Target (a DUF4440 domain-containing protein from Xanthomonadales): MTAAECAVWQRELGFSDSVANHDAKAFAAYLHPGAVFIDDGGVARGAPAVIAKWAPLVRGDGVRLRWHPERVVIGGDPDTALSMGPYWFDDPKQTAEPRFRVGRFISTWKRDRHGVWHVLFDGGGGSQPQPATTEQMLALQAKLPKTCAP

Starting binder (a 94-residue minibinder): MSEALRKKLLSLSEEVRRDLAAVAKKYLELYKRNPEAQNNQAVHERMVAEIFDVVDKHIKDEDELNNAYGILMEQTYDAGEDELREVIEVLESN

A model of the two together, with the target as the first chain:
Amino acid sequence: MTAAECAVWQRELGFSDSVANHDAKAFAAYLHPGAVFIDDGGVARGAPAVIAKWAPLVRGDGVRLRWHPERVVIGGDPDTALSMGPYWFDDPKQTAEPRFRVGRFISTWKRDRHGVWHVLFDGGGGSQPQPATTEQMLALQAKLPKTCAP
Amino acid sequence: MSEALRKKLLSLSEEVRRDLAAVAKKYLELYKRNPEAQNNQAVHERMVAEIFDVVDKHIKDEDELNNAYGILMEQTYDAGEDELREVIEVLESN
């Protein structure tokens, strides 16, 4: 991974952590002002719409959503990056296995004039999330890269 | 600046606009003294944090605060010296 790709990898981790920490302020700061987020419920266009749509997830209402970057690539435009990896969610009120659902995300990041990367596009990898047990989730997490090396 | 962003900034309270303008002026003066500062990631992140703190201080309703963060992302994205001059003029109008 190049230094620029590692910077995006770190930004994606921080973006996931903003949700994990219920930090609406941090969450908003990761967004490109023209961000477009796509899921089964439709399309949110612009940072205000994304913030409003994700507010329950950020608060921790109902399901817990987490994700982790597995791979970041930068192509012919040095200021545009693609990030991808697993996401998972559960309802903490559910105790029966399989209690998790696992899918894959794809996000696009844009670097501004200041060198700051913001998420521009975000969505799933096109497949429905699949059920997973707690044991399967721990095994998945154990295999994820914990750091990036330029 | 877009007419849409101008209207959004003018919709903020006079107190919020005054405090936002003060932060923008602080960073405008920094950029005038050191033009390379406007291309520095750490400096920009500090400015964004200070601007967000203004609305945190004044806005207590969660939906209103979240909306303000979105406006402030529009205001601060790619914002250098020229952008800050324009923002200050808008915030201090009226």

The site on the target included helical residues such as Lys25, Ala28, Ala29, Pro48, Ile51 and Arg59, the loop residue Pro33, and a stretch of strand and loop from Asp112 to His118. All structures and binding outcomes here were computed by a model, not measured.

Each variant was compared with the reference, the best design up to that point. Residues belong to the binder unless marked as the target's.

## Variant 1: Glu45Ser

Glu45, in helix 4, grazed target Arg11 and Val116. Replacing it with serine was predicted to weaken binding. Ser45 kept only a faint contact with target Arg11, and Gln38 stopped packing on target Arg113. Glutamate's charge may have complemented the nearby Arg11.

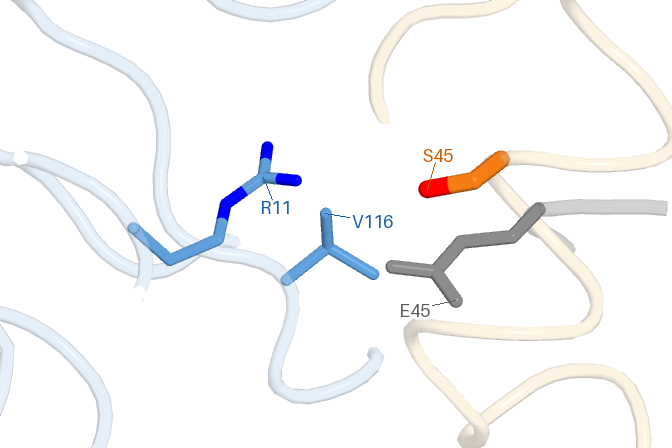
Glu45Ser near target Arg11 and Val116, with the old side chain in gray, the new one in orange and target residues in blue. Dashes in these pictures mark polar contacts in a single prediction; a bond that most other predictions lack is treated as absent in the text.

## Variant 2: Gln38Leu + His44Glu

Gln38, in helix 3, packed on target Arg113 and made a backbone hydrogen bond to target His114. His44, in helix 4, packed on and hydrogen-bonded to that same histidine. The pair underperformed in silico. Leu38 only packed on target His114, while Glu44 lay against target Val116, near the like charge of target Asp112. Asn39 and Gln41 also lost their hydrogen bonds to this loop, so a thinner polar network was the likely cost.

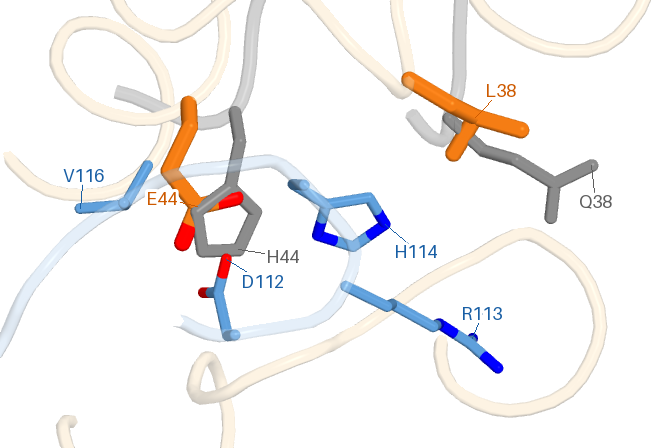
Gln38Leu + His44Glu with target Asp112, Arg113, His114 and Val116.

## Variant 3: Gly80Trp

Gly80, in a loop, made only glancing contact with target Arg113. Tryptophan here was predicted to be harmful. It packed on the arginine, but Gln38, Asn39 and Gln41 each lost a contact with that target loop, suggesting that the bulky ring displaced existing partners.

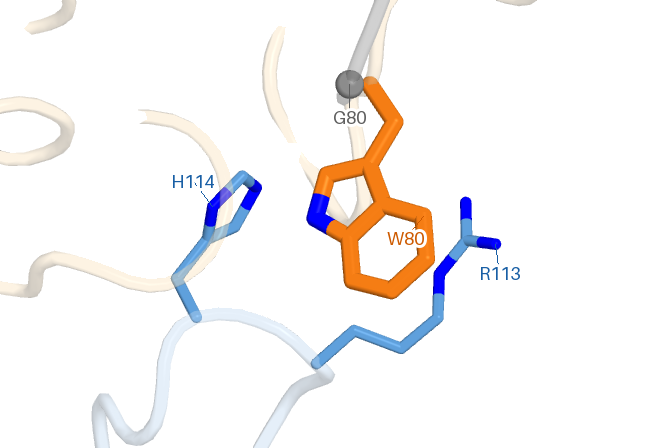
Gly80Trp with target Arg113 and His114.

## Variant 4: Asn39Tyr + His44Glu

Asn39, in helix 3, hydrogen-bonded to target Arg113, and His44 to target His114. This variant was expected to be a stronger binder and became the reference. Tyr39 packed on target Arg113, as aromatic rings often do with arginine. Glu44 hydrogen-bonded to target His114 and packed on it and target Val116, while Tyr31 gained its own hydrogen bond to the histidine. These contacts may have outweighed the repulsion between Glu44 and target Asp112, though neither change was tested alone.

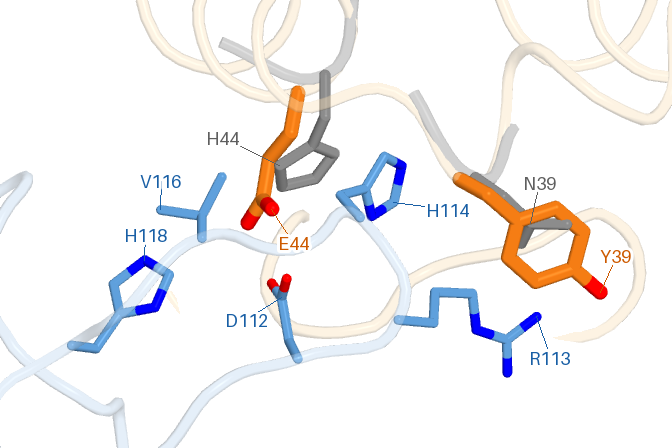
Asn39Tyr + His44Glu with target Asp112, Arg113, His114, Val116 and His118.

## Variant 5: Gln38Ser + Asn40His

Gln38 now hydrogen-bonded to target Arg113 as well as His114, and Asn40, in a loop, brushed the histidine. Together the changes were predicted to be damaging. Ser38 kept only the backbone bond and His40 added nothing. Asp78 lost a salt bridge to target Arg113, which may account for the decline.

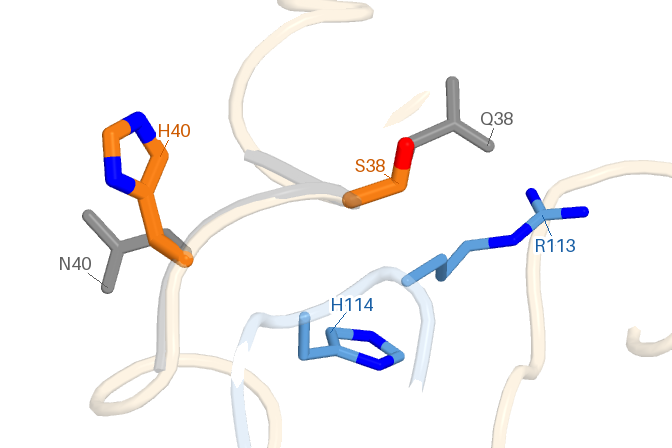
Gln38Ser + Asn40His with target Arg113 and His114.

## Variant 6: Gln38Gly

This change removed the side chain that hydrogen-bonded to target Arg113. It was predicted to be advantageous and was carried forward. Gly38 kept the backbone bond to target His114, while Asp56 lost its packing on target Lys25 and Glu62 its salt bridge to target Arg59. The contacts did not explain the gain, although glycine may have let the backbone settle more easily beside the target loop.

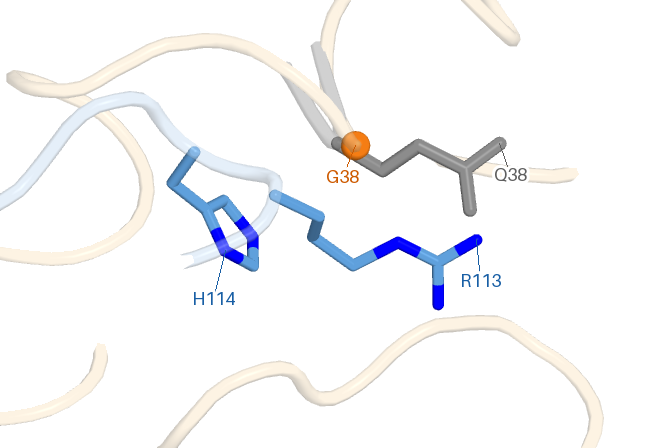
Gln38Gly with target Arg113 and His114.

## Variant 7: Ile59Val + Val87Ala

Neither Ile59, in a loop, nor Val87, in helix 6, had a lasting contact with the target. Shortening both was predicted to weaken binding greatly. The new residues also stayed clear of the target, and Glu62 even regained its salt bridge to target Arg59. Poorer packing within the binder was a possible cause.

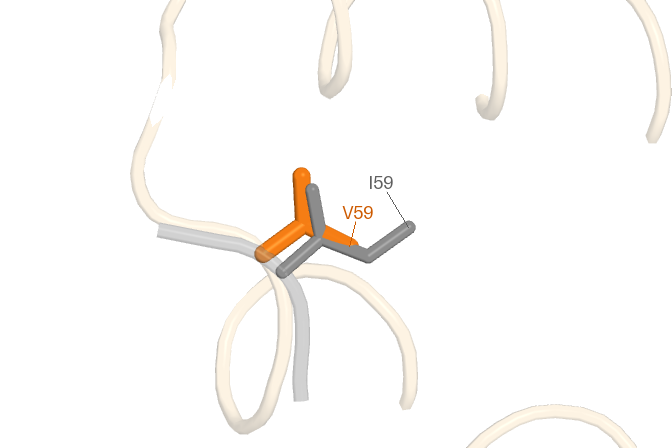
Ile59Val, with no target residue close enough to be drawn.

## Variant 8: Glu44Tyr

Glu44 hydrogen-bonded to target His114 and His118 and packed on target His114 and Val116. With tyrosine, the design underperformed badly in silico. Tyr44 packed on all three residues and kept the bond to target His118, but both position 44 and Tyr31 lost their bonds to target His114. Extra packing and relief from like charge apparently could not replace them.

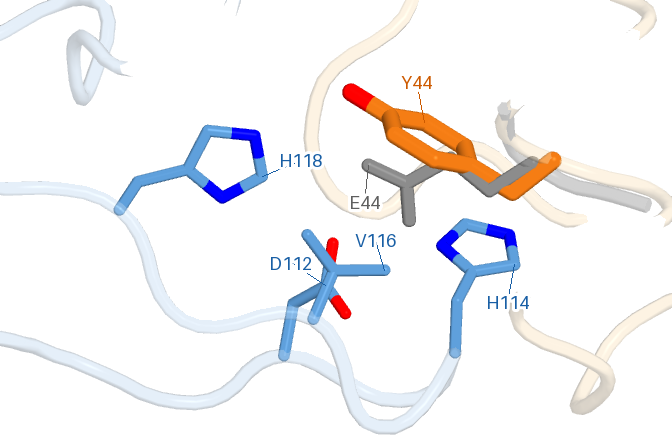
Glu44Tyr with target Asp112, His114, Val116 and His118.

## Variant 9: Gly38Leu + Asn67His

Gly38 bonded through its backbone to target His114, and Asn67, in helix 5, skimmed target Pro48. The variant was expected to be a weaker binder. His67 packed on the proline. Leu38 packed on target Arg113, seemingly in place of Tyr39, and the bonds from position 38 and Tyr31 to target His114 disappeared. Leucine may have crowded the loop.

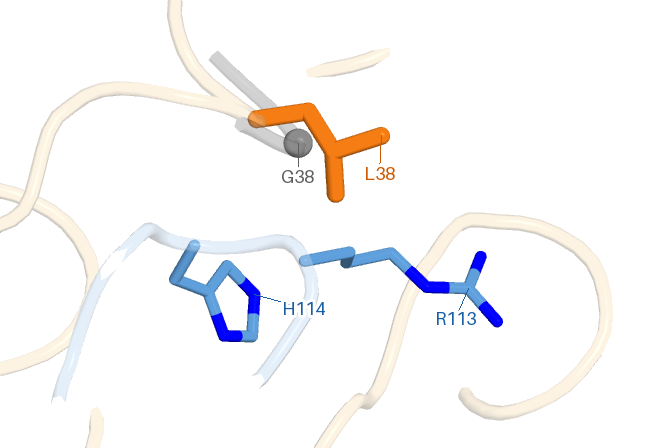
Gly38Leu with target Arg113 and His114.

## Variant 10: Gly38Asn + Tyr69Asp

Gly38 supplied its backbone bond to target His114, while Tyr69, in helix 5, rested on target Lys25 and Ala28. The combination was predicted to be severely damaging. No reliable binding arrangement emerged, so new contacts could not be read. A short, charged residue would plausibly cover this patch poorly, but Asn38 could also have contributed.

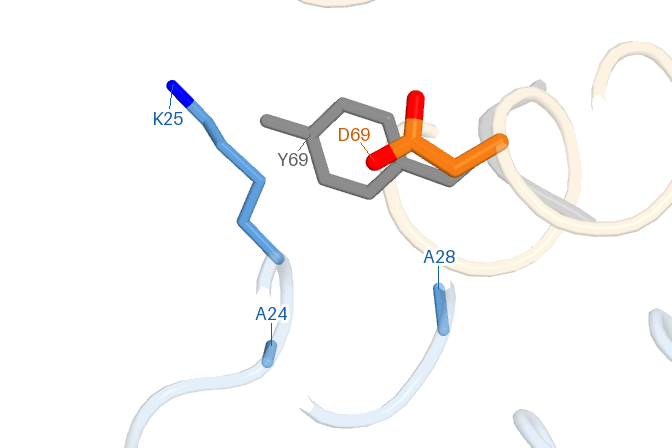
Tyr69Asp, laid onto the earlier design's pose, with target Ala24, Lys25 and Ala28.

## Variant 11: Asp53Gln + Tyr77Asp

Asp53, in helix 4, formed a salt bridge with target Lys25. Tyr77, in a loop, hydrogen-bonded to target His32 and packed on target His32, Pro33, Asp112 and His118. A far weaker binder was expected from this pair, and the model could not place it with confidence. Removing a charge partner for target Lys25 and adding an acid near target Asp112 were both plausible causes.

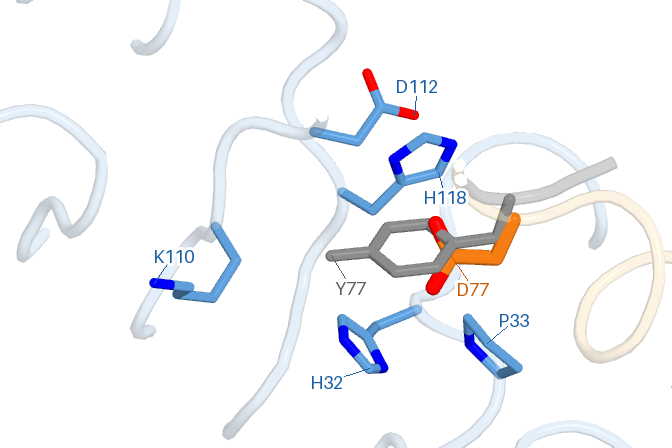
Tyr77Asp, laid onto the earlier design's pose, with target His32, Pro33, Lys110, Asp112 and His118.

## Variant 12: Glu44Asp + Glu74Asp

Glu44 bonded to target His114 and His118, and Glu74, in helix 5, packed on target Pro33. Shortening both acids was predicted to be very harmful. Asp74 retained its contact, but Asp44 lost the bond to target His118, and Tyr31 lost its bond to target His114. Aspartate may have been too short to support that network while still sitting near target Asp112.

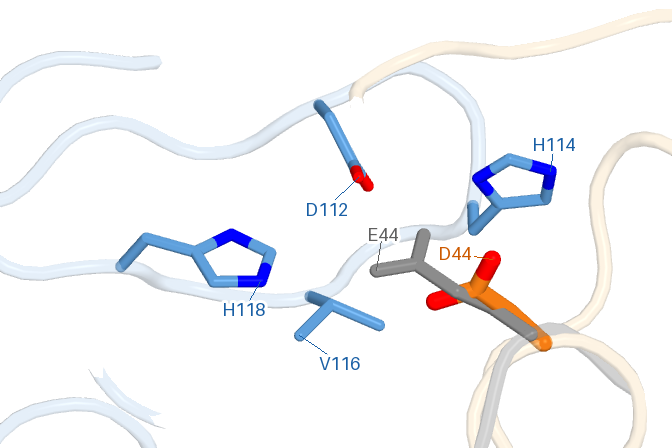
Glu44Asp with target Asp112, His114, Val116 and His118.

## Variant 13: Glu62Tyr + Tyr77Gln

Glu62, in helix 5, only just reached target Arg59, whereas Tyr77 lay across target His32, Pro33, Asp112 and His118. The variant fell far short of the reference in silico and gave no dependable pose. Glutamine may have fitted poorly, or the acid near target Arg59 may have been missed; the two effects could not be separated.

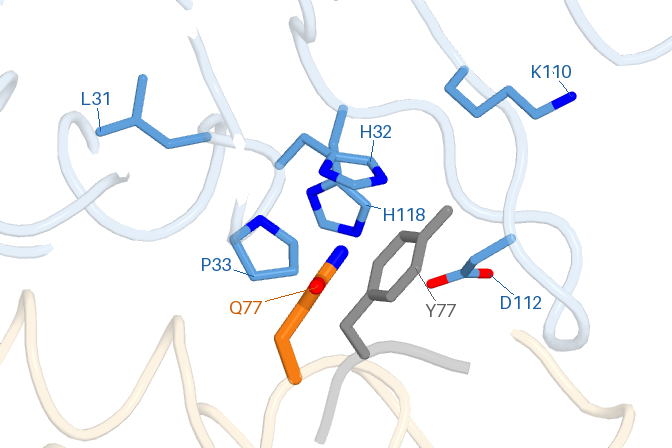
Tyr77Gln with target Leu31, His32, Pro33, Lys110, Asp112 and His118.

## Variant 14: Val48Ile + Tyr77Thr

Val48, in helix 4, lightly touched target Ala29, and Tyr77 held its broad contact around target His32 and Pro33. These changes were predicted to strengthen binding, and the variant became the reference. Ile48 grazed target Ala29 and His118, while Thr77 packed only on target Pro33. Glu44 lost its bond to target His114, and Glu74 left the proline. Farther away, Asp56 packed on target Lys25, and Glu62 and Asp63 engaged target Arg59, the latter by a salt bridge. The compact threonine may have let the helices seat better.

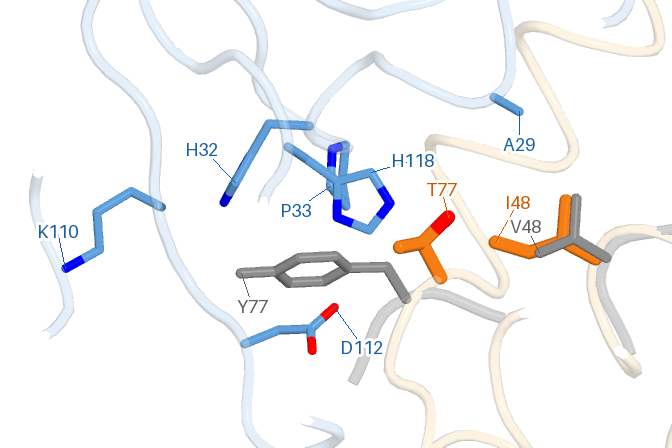
Val48Ile + Tyr77Thr with target Ala29, His32, Pro33, Lys110, Asp112 and His118.

## Variant 15: Ala49Ser + Thr77Tyr

Ala49, in helix 4, had no persistent target contact, and Thr77 sat on target Pro33. The pair was predicted to be harmful. Ser49 brushed target Lys25 and Tyr77 recovered its broad packing, but Asp56 and Met73 lost packing, and the salt bridge to target Arg59 passed from Asp63 to Glu62. The ring may have shifted the binder.

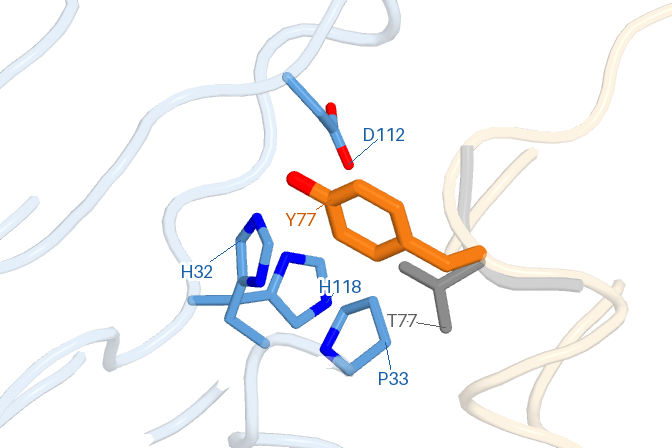
Thr77Tyr with target His32, Pro33, Asp112 and His118.

## Variant 16: Lys8Arg + Thr77Tyr

Lys8, in helix 1, was in slight contact with target Pro48, and Thr77 packed on target Pro33. A much weaker binder was expected. Tyr77 again packed widely, but Arg8 and Glu74 both lost touch with target Pro48, Asp56 lost packing, and Asp63 lost its salt bridge. The size of the drop suggested that Arg8 added a cost of its own.

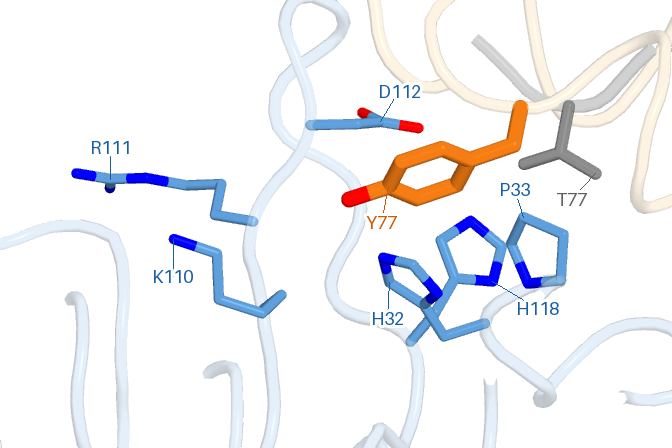
Thr77Tyr with target His32, Pro33, Lys110, Arg111, Asp112 and His118.

## Variant 17: Thr77Tyr

Here only Thr77, resting on target Pro33, was changed. The variant underperformed in silico. Tyr77 packed on target His32, Pro33, Asp112 and His118, but Met73 came off target Ala28 and Ala29, and Glu62 replaced Asp63 in the salt bridge. This isolated a predicted preference for threonine over tyrosine alongside Ile48, probably because the ring's local contacts came at the expense of helix 5.

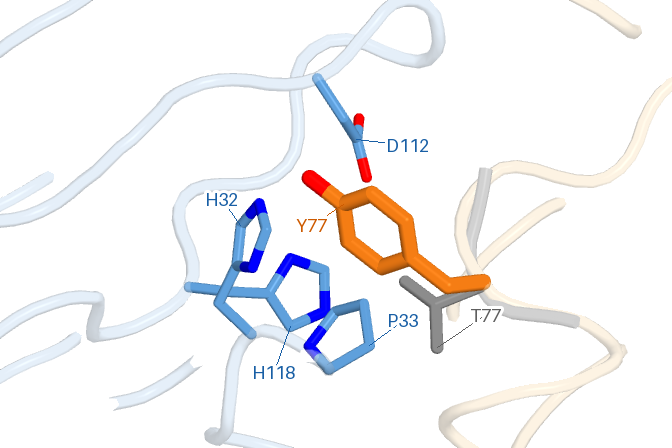
Thr77Tyr with target His32, Pro33, Asp112 and His118.

## Variant 18: Asn34Glu + Thr77Tyr

Asn34, in a loop, stood away from the target, while Thr77 touched target Pro33. The changes were predicted to weaken binding. Glu34 found no partner, and the other contacts shifted just as with Thr77Tyr alone, making tyrosine the likely cause.

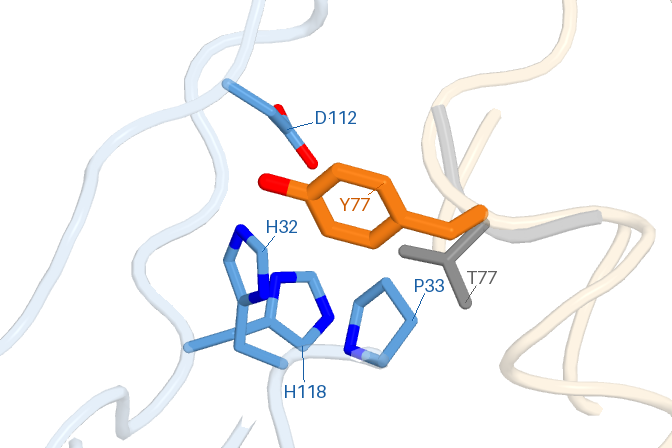
Thr77Tyr with target His32, Pro33, Asp112 and His118.

## Final design

Variant 14 was the best overall: MSEALRKKLLSLSEEVRRDLAAVAKKYLELYKRNPEAGYNQAVEERMIAEIFDVVDKHIKDEDELNNAYGILMEQTTDAGEDELREVIEVLESN

It carried Gln38Gly + Asn39Tyr + His44Glu + Val48Ile + Tyr77Thr. Its interface was modelled with confidence, and it was expected to be a far stronger binder than the starting design.

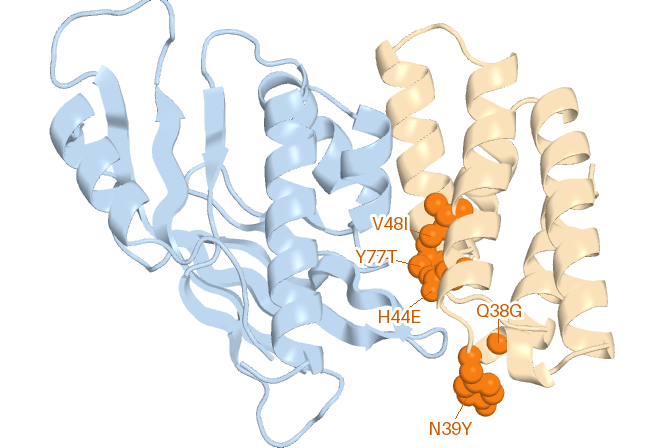
The final complex, with the target in pale blue, the binder in pale orange and side chains that differ from the start as orange spheres.

## What the target wants

At the target's Asp112–His118 stretch, the predictions favored a polar network. Tyr31, Asp78 and the Gln41 backbone hydrogen-bonded to target His114, and Asp78 and Glu83 formed salt bridges with target Arg113. Glycine was favored at position 38, as was Tyr39 paired with Glu44, whose long acidic side chain packed on target His114 and Val116.

On the helical face, the favored design covered target Lys25, Ala28 and Ala29 with large aromatic or nonpolar side chains (Phe52, Tyr69 and Met73). Asp53 and Asp56 paired with target Lys25, and Asp63 with target Arg59. Asn66, Glu74 and the compact Thr77 packed on target Ile51, Pro48 and Pro33, respectively. Many of these positions were never varied alone, so their roles rest mainly on modelled contacts.

The predictions disfavored bulky rings at positions 44, 77 and 80, even when they added local packing, and serine in place of Glu45. Paired changes also cautioned against aspartate at 44, 69 or 77, losing the charge at 53, and trimming the hydrophobic residues at 59 and 87 away from the interface.